# Fitting a two-helix minibinder to a Stenotrophomonas DUF3077 protein

A lone tryptophan sits in a loop at one end of this binding site, beside a helical surface of leucines and methionines bordered by charged side chains. The target is a DUF3077 domain-containing protein from Stenotrophomonas, and the starting binder was a 63-residue design with two helices.

Target sequence: MNAKHVPFPGSGHNDPANTEDAVPDSHGFIANLQRIGAGASSDGHPWPEPKLPIGRRIQLADADCALAGLRIVHEVMLAAERSRQHGGPEHDVGPRVMEGLMMACLELGTHAAERVRPR

Starting binder: SERRRARRELQRKLDEMIQLTARVVARKLETGGPEERRRYREFGESQFDLYRELSELIDRYFA

The two are predicted to dock like this:
Amino acid sequence: MNAKHVPFPGSGHNDPANTEDAVPDSHGFIANLQRIGAGASSDGHPWPEPKLPIGRRIQLADADCALAGLRIVHEVMLAAERSRQHGGPEHDVGPRVMEGLMMACLELGTHAAERVRPR
Amino acid sequence: SERRRARRELQRKLDEMIQLTARVVARKLETGGPEERRRYREFGESQFDLYRELSELIDRYFA
Repeated sequence: MNAKHVPFPGSGHNDPANTEDAVPDSHGFIANLQRIGAGASSDGHPWPEPKLPIGRRIQLADADCALAGLRIVHEVMLAAERSRQHGGPEHDVGPRVMEGLMMACLELGTHAAERVRPR
Repeated sequence: SERRRARRELQRKLDEMIQLTARVVARKLETGGPEERRRYREFGESQFDLYRELSELIDRYFA
């Protein structure tokens, strides 16, 4: 039901007068996904070097996001192995899943290095 | 100083990844057969090479 077309909080480009705490869902999953999709780092903030060209800031933010993702994939691998060791074979995610996670780690690491490399 | 802080944060994430990769590999070396141990050893070596490259890039190009 579309009751009204009220702009989302922060619809102004620089909206510090509304403050970081004035927007109820500014820390929500969707808001952070939108910021990261627009080139923010994994913490939802733009790469903090404002003098860099915007494309370079996006590349460095991508490297930061890739490292954050790489950490999560490693943690999933540890959890999967713990589940196999302590929960027995019915909790084994299997070698296909583990190989996929290894491939994701290699791609994320490669991506991070390419994004840090100057252009 | 924002550049310096951003550089330190990226390096901190890299240092954490070095430790996590070592933990993943170590657990598989404890539990795997010869083929699985070989695969995870190769994985670890590839990840550590990437981390070394990233560290060199951070040192050289963020300075």

Every structure here was computed, and every statement about binding rests on a prediction rather than a measurement. Each trial mutated the current lead and was compared with it.

## The helical face and its neighbouring loop

The first trial combined K13F in helix 1 with Q47F in helix 2, and predicted affinity decreased sharply. Binder Lys13 had formed a salt bridge with target Asp64, while binder Gln47 had hydrogen-bonded to the backbone of target Leu106. Phenylalanine can do neither, which may explain why the variant could not be placed reliably, though either mutation could have been responsible.

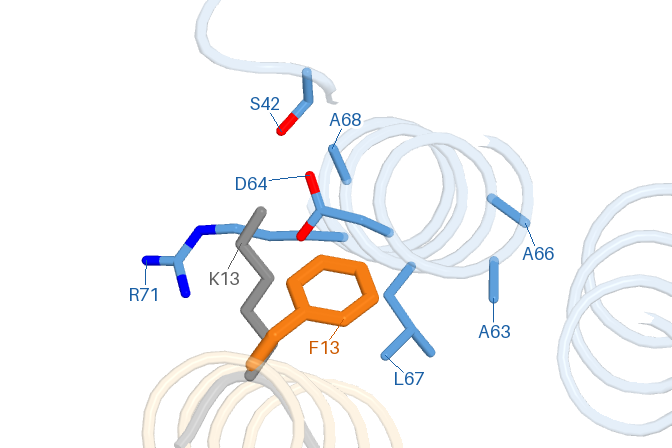
K13F, overlaid on the earlier design's pose near target Asp64 and Leu67, with the old side chain gray, the new one orange and target residues blue. In every panel, a dashed line is a polar contact in that particular model; only those that persist from model to model count as bonds in the text.

E9R, in helix 1, increased predicted affinity. Binder Glu9 had lacked a consistent partner, whereas arginine made salt bridges with target Asp43 and Asp64. A positive charge probably suited this acidic patch better than a negative one, and Arg9 joined the current lead.

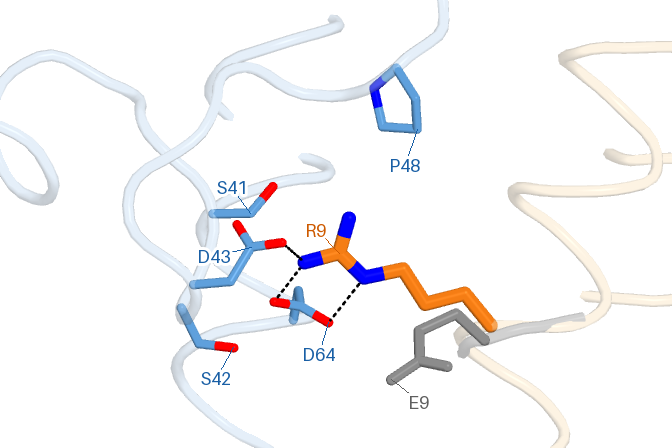
E9R beside target Ser41, Asp43 and Asp64.

L20H was expected to reduce affinity greatly. Binder Leu20 had rested against target Arg71 and His74 midway along helix 1, and with histidine no dependable binding geometry emerged. A polar ring may have been a poor substitute for leucine's nonpolar surface.

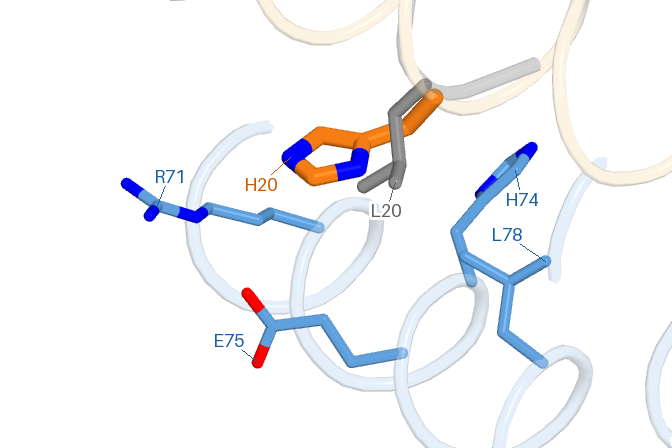
L20H among target Arg71, His74, Glu75 and Leu78.

Y51F, in helix 2, also brought a large decrease in predicted affinity. Both rings touched target Leu70, and the only contact lost was a distant one, between binder Glu2 and target Pro50. The tyrosine hydroxyl seemed to matter, but the contacts did not show why.

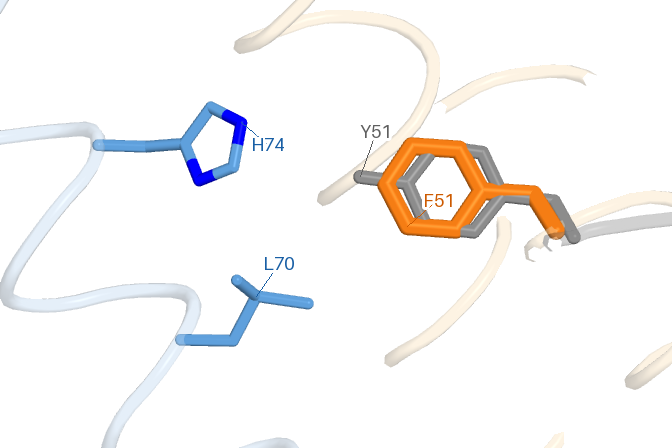
Y51F next to target Leu70 and His74.

Adding a hydroxyl near the binder's C-terminus, with F62Y, was expected to enhance affinity. Phenylalanine had leaned on target Trp47; tyrosine instead lay against target Glu49 and hydrogen-bonded to it. A ring with a polar tip plausibly suited this charged loop, and Tyr62 was carried forward.

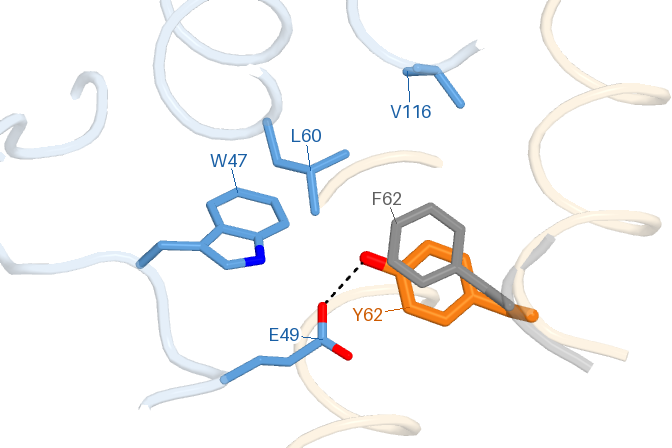
F62Y near target Trp47 and Glu49.

## The charged rim of helix 2

R39K left predicted affinity essentially unchanged. Lysine preserved the salt bridge with target Glu99 but gave up arginine's contact with target Met102, while binder Gln47 gained a hydrogen bond to the backbone of target Leu106. Either positive side chain appeared adequate, and the current lead kept arginine.

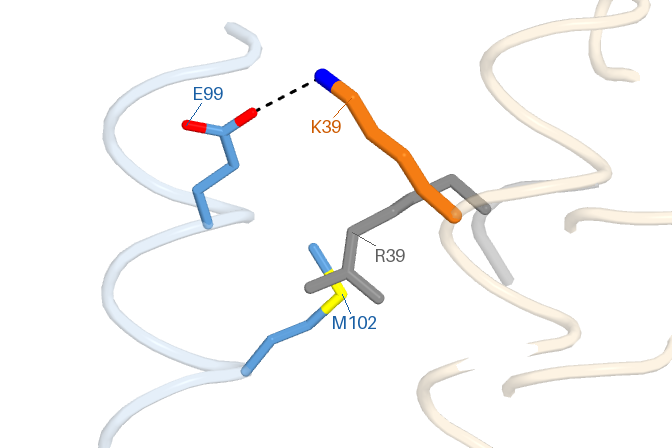
R39K with target Glu99 and Met102.

The charge reversal E53R made little difference to predicted affinity. Binder Glu53 had paired with target Arg117, and arginine found no lasting partner. That salt bridge apparently contributed little, as is common where water competes for charged groups. Glu53 stayed.

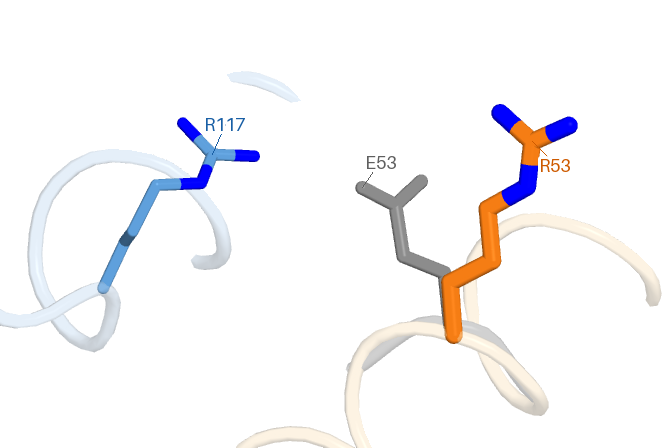
E53R opposite target Arg117.

## Around the target's histidine and methionines

Predicted affinity fell steeply when T21A was paired with Y40W. Alanine still touched target His74 but could not make threonine's hydrogen bond to it. Tryptophan kept tyrosine's contacts with target Met98 and Met102 and added Met77, while neighbouring contacts shifted and binder Val24 lost touch with His74. The missing hydrogen bond, the bulkier ring or both could have been at fault.

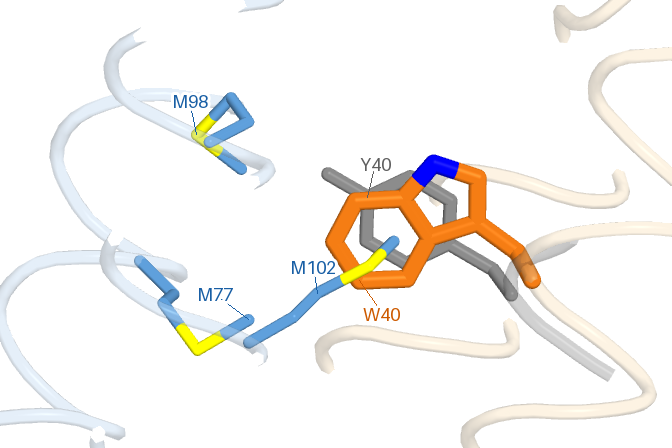
Y40W against target Met77, Met98 and Met102.

M17G with Y62E decreased predicted affinity. Binder Met17 had stretched across target Leu70, Arg71 and His74, whereas glycine only grazed His74 and tends to destabilize helices. Glutamate at binder position 62 lost tyrosine's interactions with target Glu49, which carries the same charge. Both mutations offered plausible causes, and neither was tested alone.

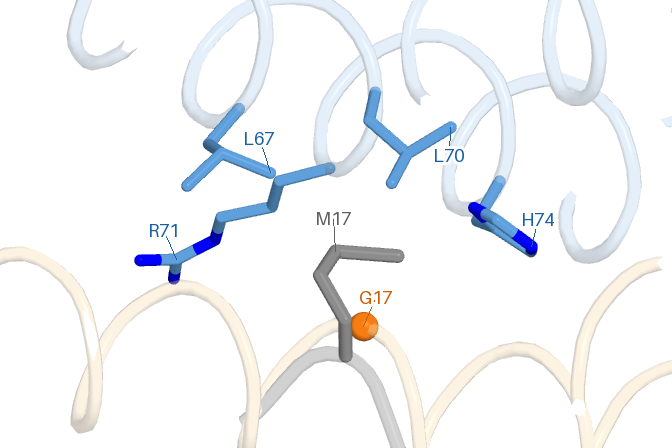
M17G facing target Leu67, Leu70, Arg71 and His74.

## Along helix 2

L50I together with Y61Q increased predicted affinity. Isoleucine stayed against target Gly109 but traded Thr110 for Leu106. Glutamine retained tyrosine's hydrogen bond to target Arg56 while shedding the ring's packing against Arg56 and Leu60. Elsewhere, binder Gln47 gained its hydrogen bond to the target backbone, binder Leu57 reached target Val116, and binder Phe43 left target Met77. Helix 2 may have settled more comfortably, but the credit could not be divided. Both mutations entered the current lead.

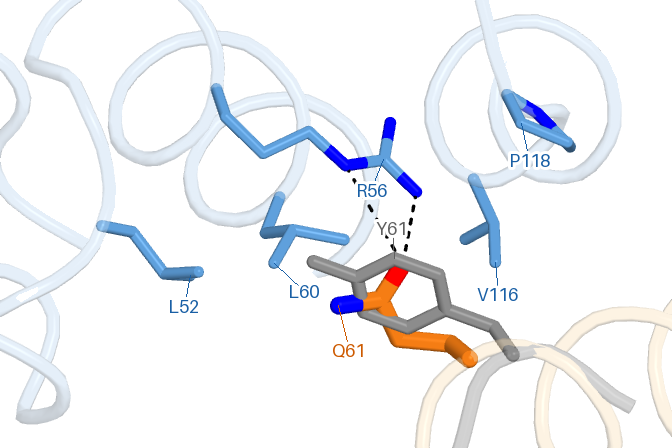
Y61Q near target Arg56, Leu60 and Val116.

With F43Y, predicted affinity held about level. Tyrosine kept the ring's contacts with target Met102, Cys105 and Leu106 and added a hydrogen bond to target His74. However, binder Gln47 and Ile50 lost interactions in the same patch, perhaps cancelling the benefit. Phe43 remained.

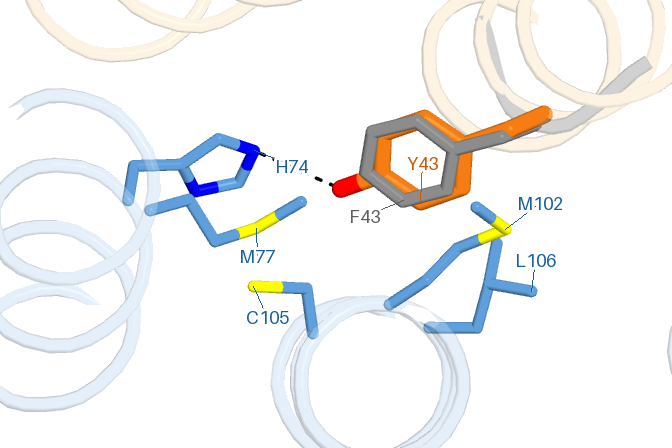
F43Y among target His74, Met102, Cys105 and Leu106.

## The ends of the interface

E2D, at the start of helix 1, had no clear effect on predicted affinity. Glutamate had touched target Pro50, and the shorter aspartate touched target Pro48 and Glu49 instead. This end of the binder seemed indifferent to the exchange, which was not adopted.

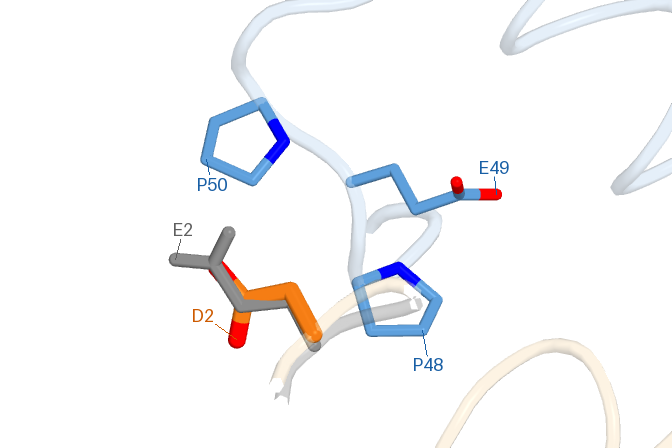
E2D alongside target Pro48, Glu49 and Pro50.

T31R and Q61E together produced no appreciable change in predicted affinity. At binder position 31, a hydrogen bond to target Glu81 gave way to contact with target Gln85. At position 61, the hydrogen bond to target Arg56 became a salt bridge. The effects may have been small or may have offset each other, and neither mutation was kept.

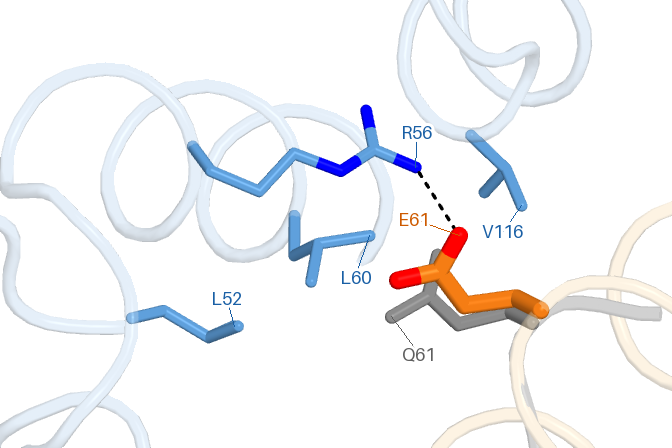
Q61E near target Arg56 and Leu60.

T31I on its own was similarly neutral for predicted affinity. Isoleucine rested against target Glu81 where threonine had hydrogen-bonded to it, suggesting that this bond was dispensable. The current lead retained threonine.

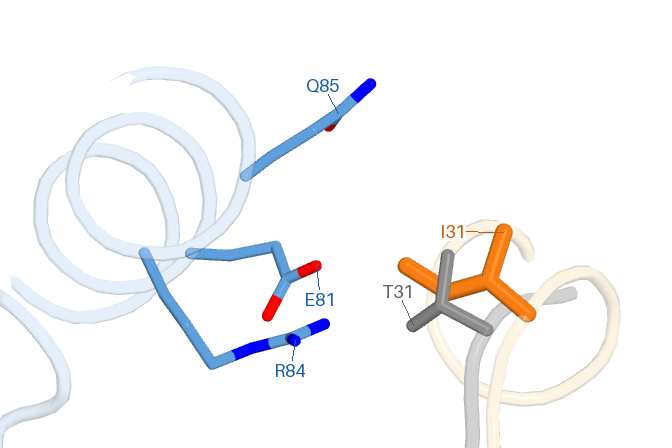
T31I beside target Glu81, Arg84 and Gln85.

## Near the target's exposed leucines and loop

Predicted affinity hardly moved with R23K in helix 1. Arginine had only brushed target Leu78, and lysine lay more fully against it. The extra contact at this edge apparently counted for little, so Arg23 stayed.

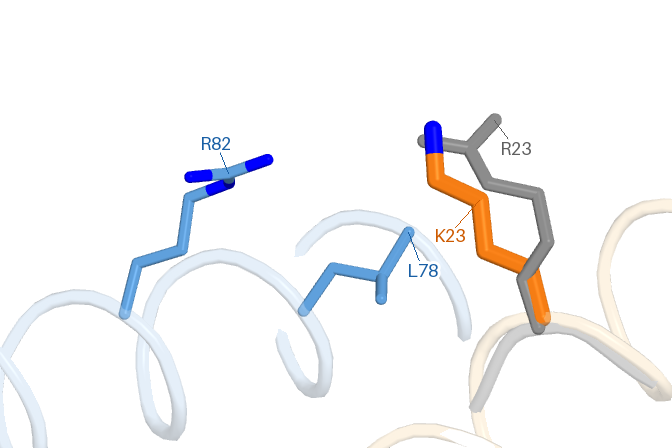
R23K near target Leu78 and Arg82.

The combination of V24A and Y62K was expected to reduce affinity substantially. Binder Val24 had nestled among target His74, Met77 and Leu78, and binder Tyr62 had hydrogen-bonded to target Glu49. Alanine would fill less of that hydrophobic patch, and lysine would remove the ring. The variant had no trustworthy modelled placement, so these explanations remained tentative and inseparable.

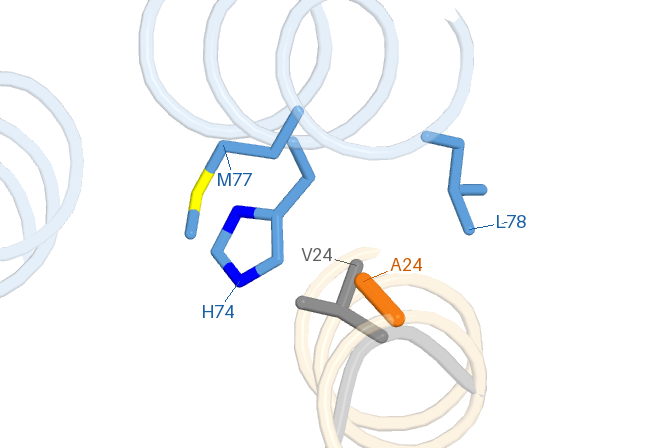
V24A, overlaid on the earlier design's pose, with target His74, Met77 and Leu78.

S46E, in helix 2, left predicted affinity about where it was. Serine had scarcely reached target Leu106, while the longer glutamate made contact with it. A charged side chain probably had little to gain from a leucine, and the mutation was set aside.

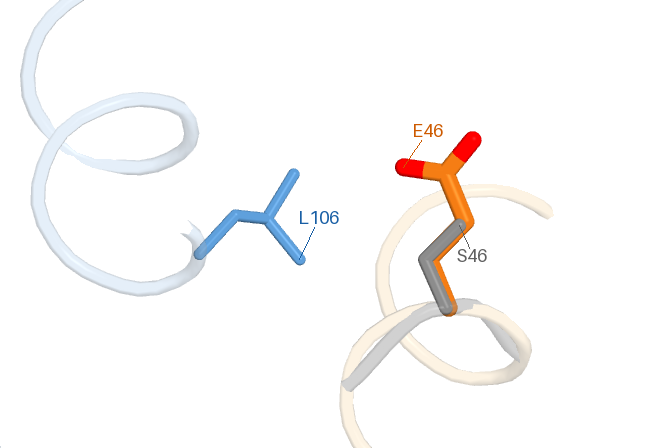
S46E next to target Leu106.

A6F combined with I58T caused a large decrease in predicted affinity. Binder Ala6 had fitted against target Trp47 and Glu49, but phenylalanine met target Pro48 instead. Binder Arg9 also lost contact with Trp47, and binder Leu10 and Lys13 lost their packing against target Asp64. Threonine at binder position 58 gave up isoleucine's faint contact with target Val116. The large ring may have pushed helix 1 away from the loop, although I58T could also have contributed.

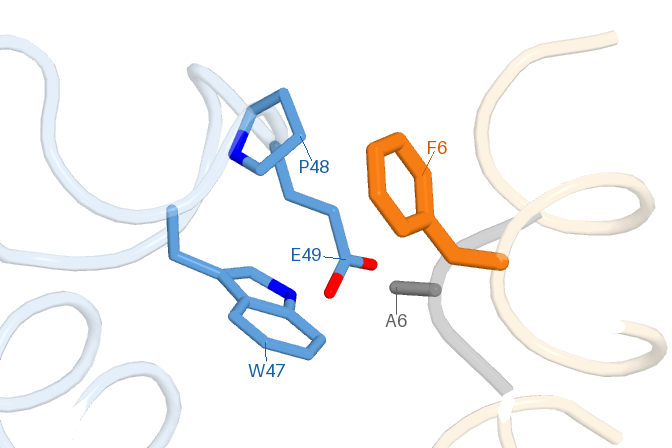
A6F by target Trp47, Pro48 and Glu49.

## What this target wants from a binder

The best design carried E9R, L50I, Y61Q and F62Y, and its predicted affinity was far above that of the starting binder, with a confidently modelled interface.

Final binder: SERRRARRRLQRKLDEMIQLTARVVARKLETGGPEERRRYREFGESQFDIYRELSELIDRQYA

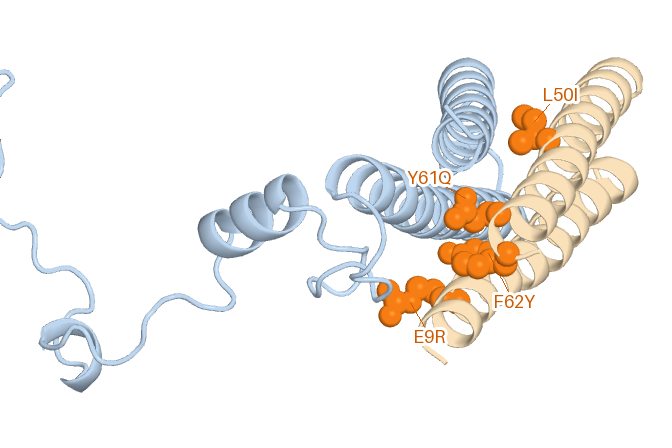
The whole final complex, with the target pale blue, the binder pale orange and the side chains that differ from the start as orange spheres.

The predictions favored a nonpolar centre with well-matched polar groups around it. Single mutations gave the clearest guidance: arginine at binder position 9 for the target's acidic Asp43 and Asp64, leucine at 20 against target Arg71 and His74, tyrosine at 51 beside target Leu70, and tyrosine at 62 to hydrogen-bond with target Glu49. Isoleucine at 50 and glutamine at 61 were favored as a pair.

Paired trials suggested, less firmly, keeping a small binder residue at 6, hydrophobic bulk at 17, 24 and 58, tyrosine at 40, and the polar interactions of Lys13, Thr21 and Gln47. Binder Leu10, Leu54 and Leu57 also lined the modelled interface but were never varied. Positions 2, 23, 31, 39, 43, 46 and 53 tolerated the substitutions tried, without a predicted gain.

The predictions argued against histidine at binder position 20 and phenylalanine at 51, and more tentatively against crowding the target's Trp47 loop, hollowing out the face of helix 1 or replacing polar anchors with aromatic rings. A new hydrogen bond or salt bridge was not always enough; the favored designs added contacts while leaving most of the surrounding packing in place.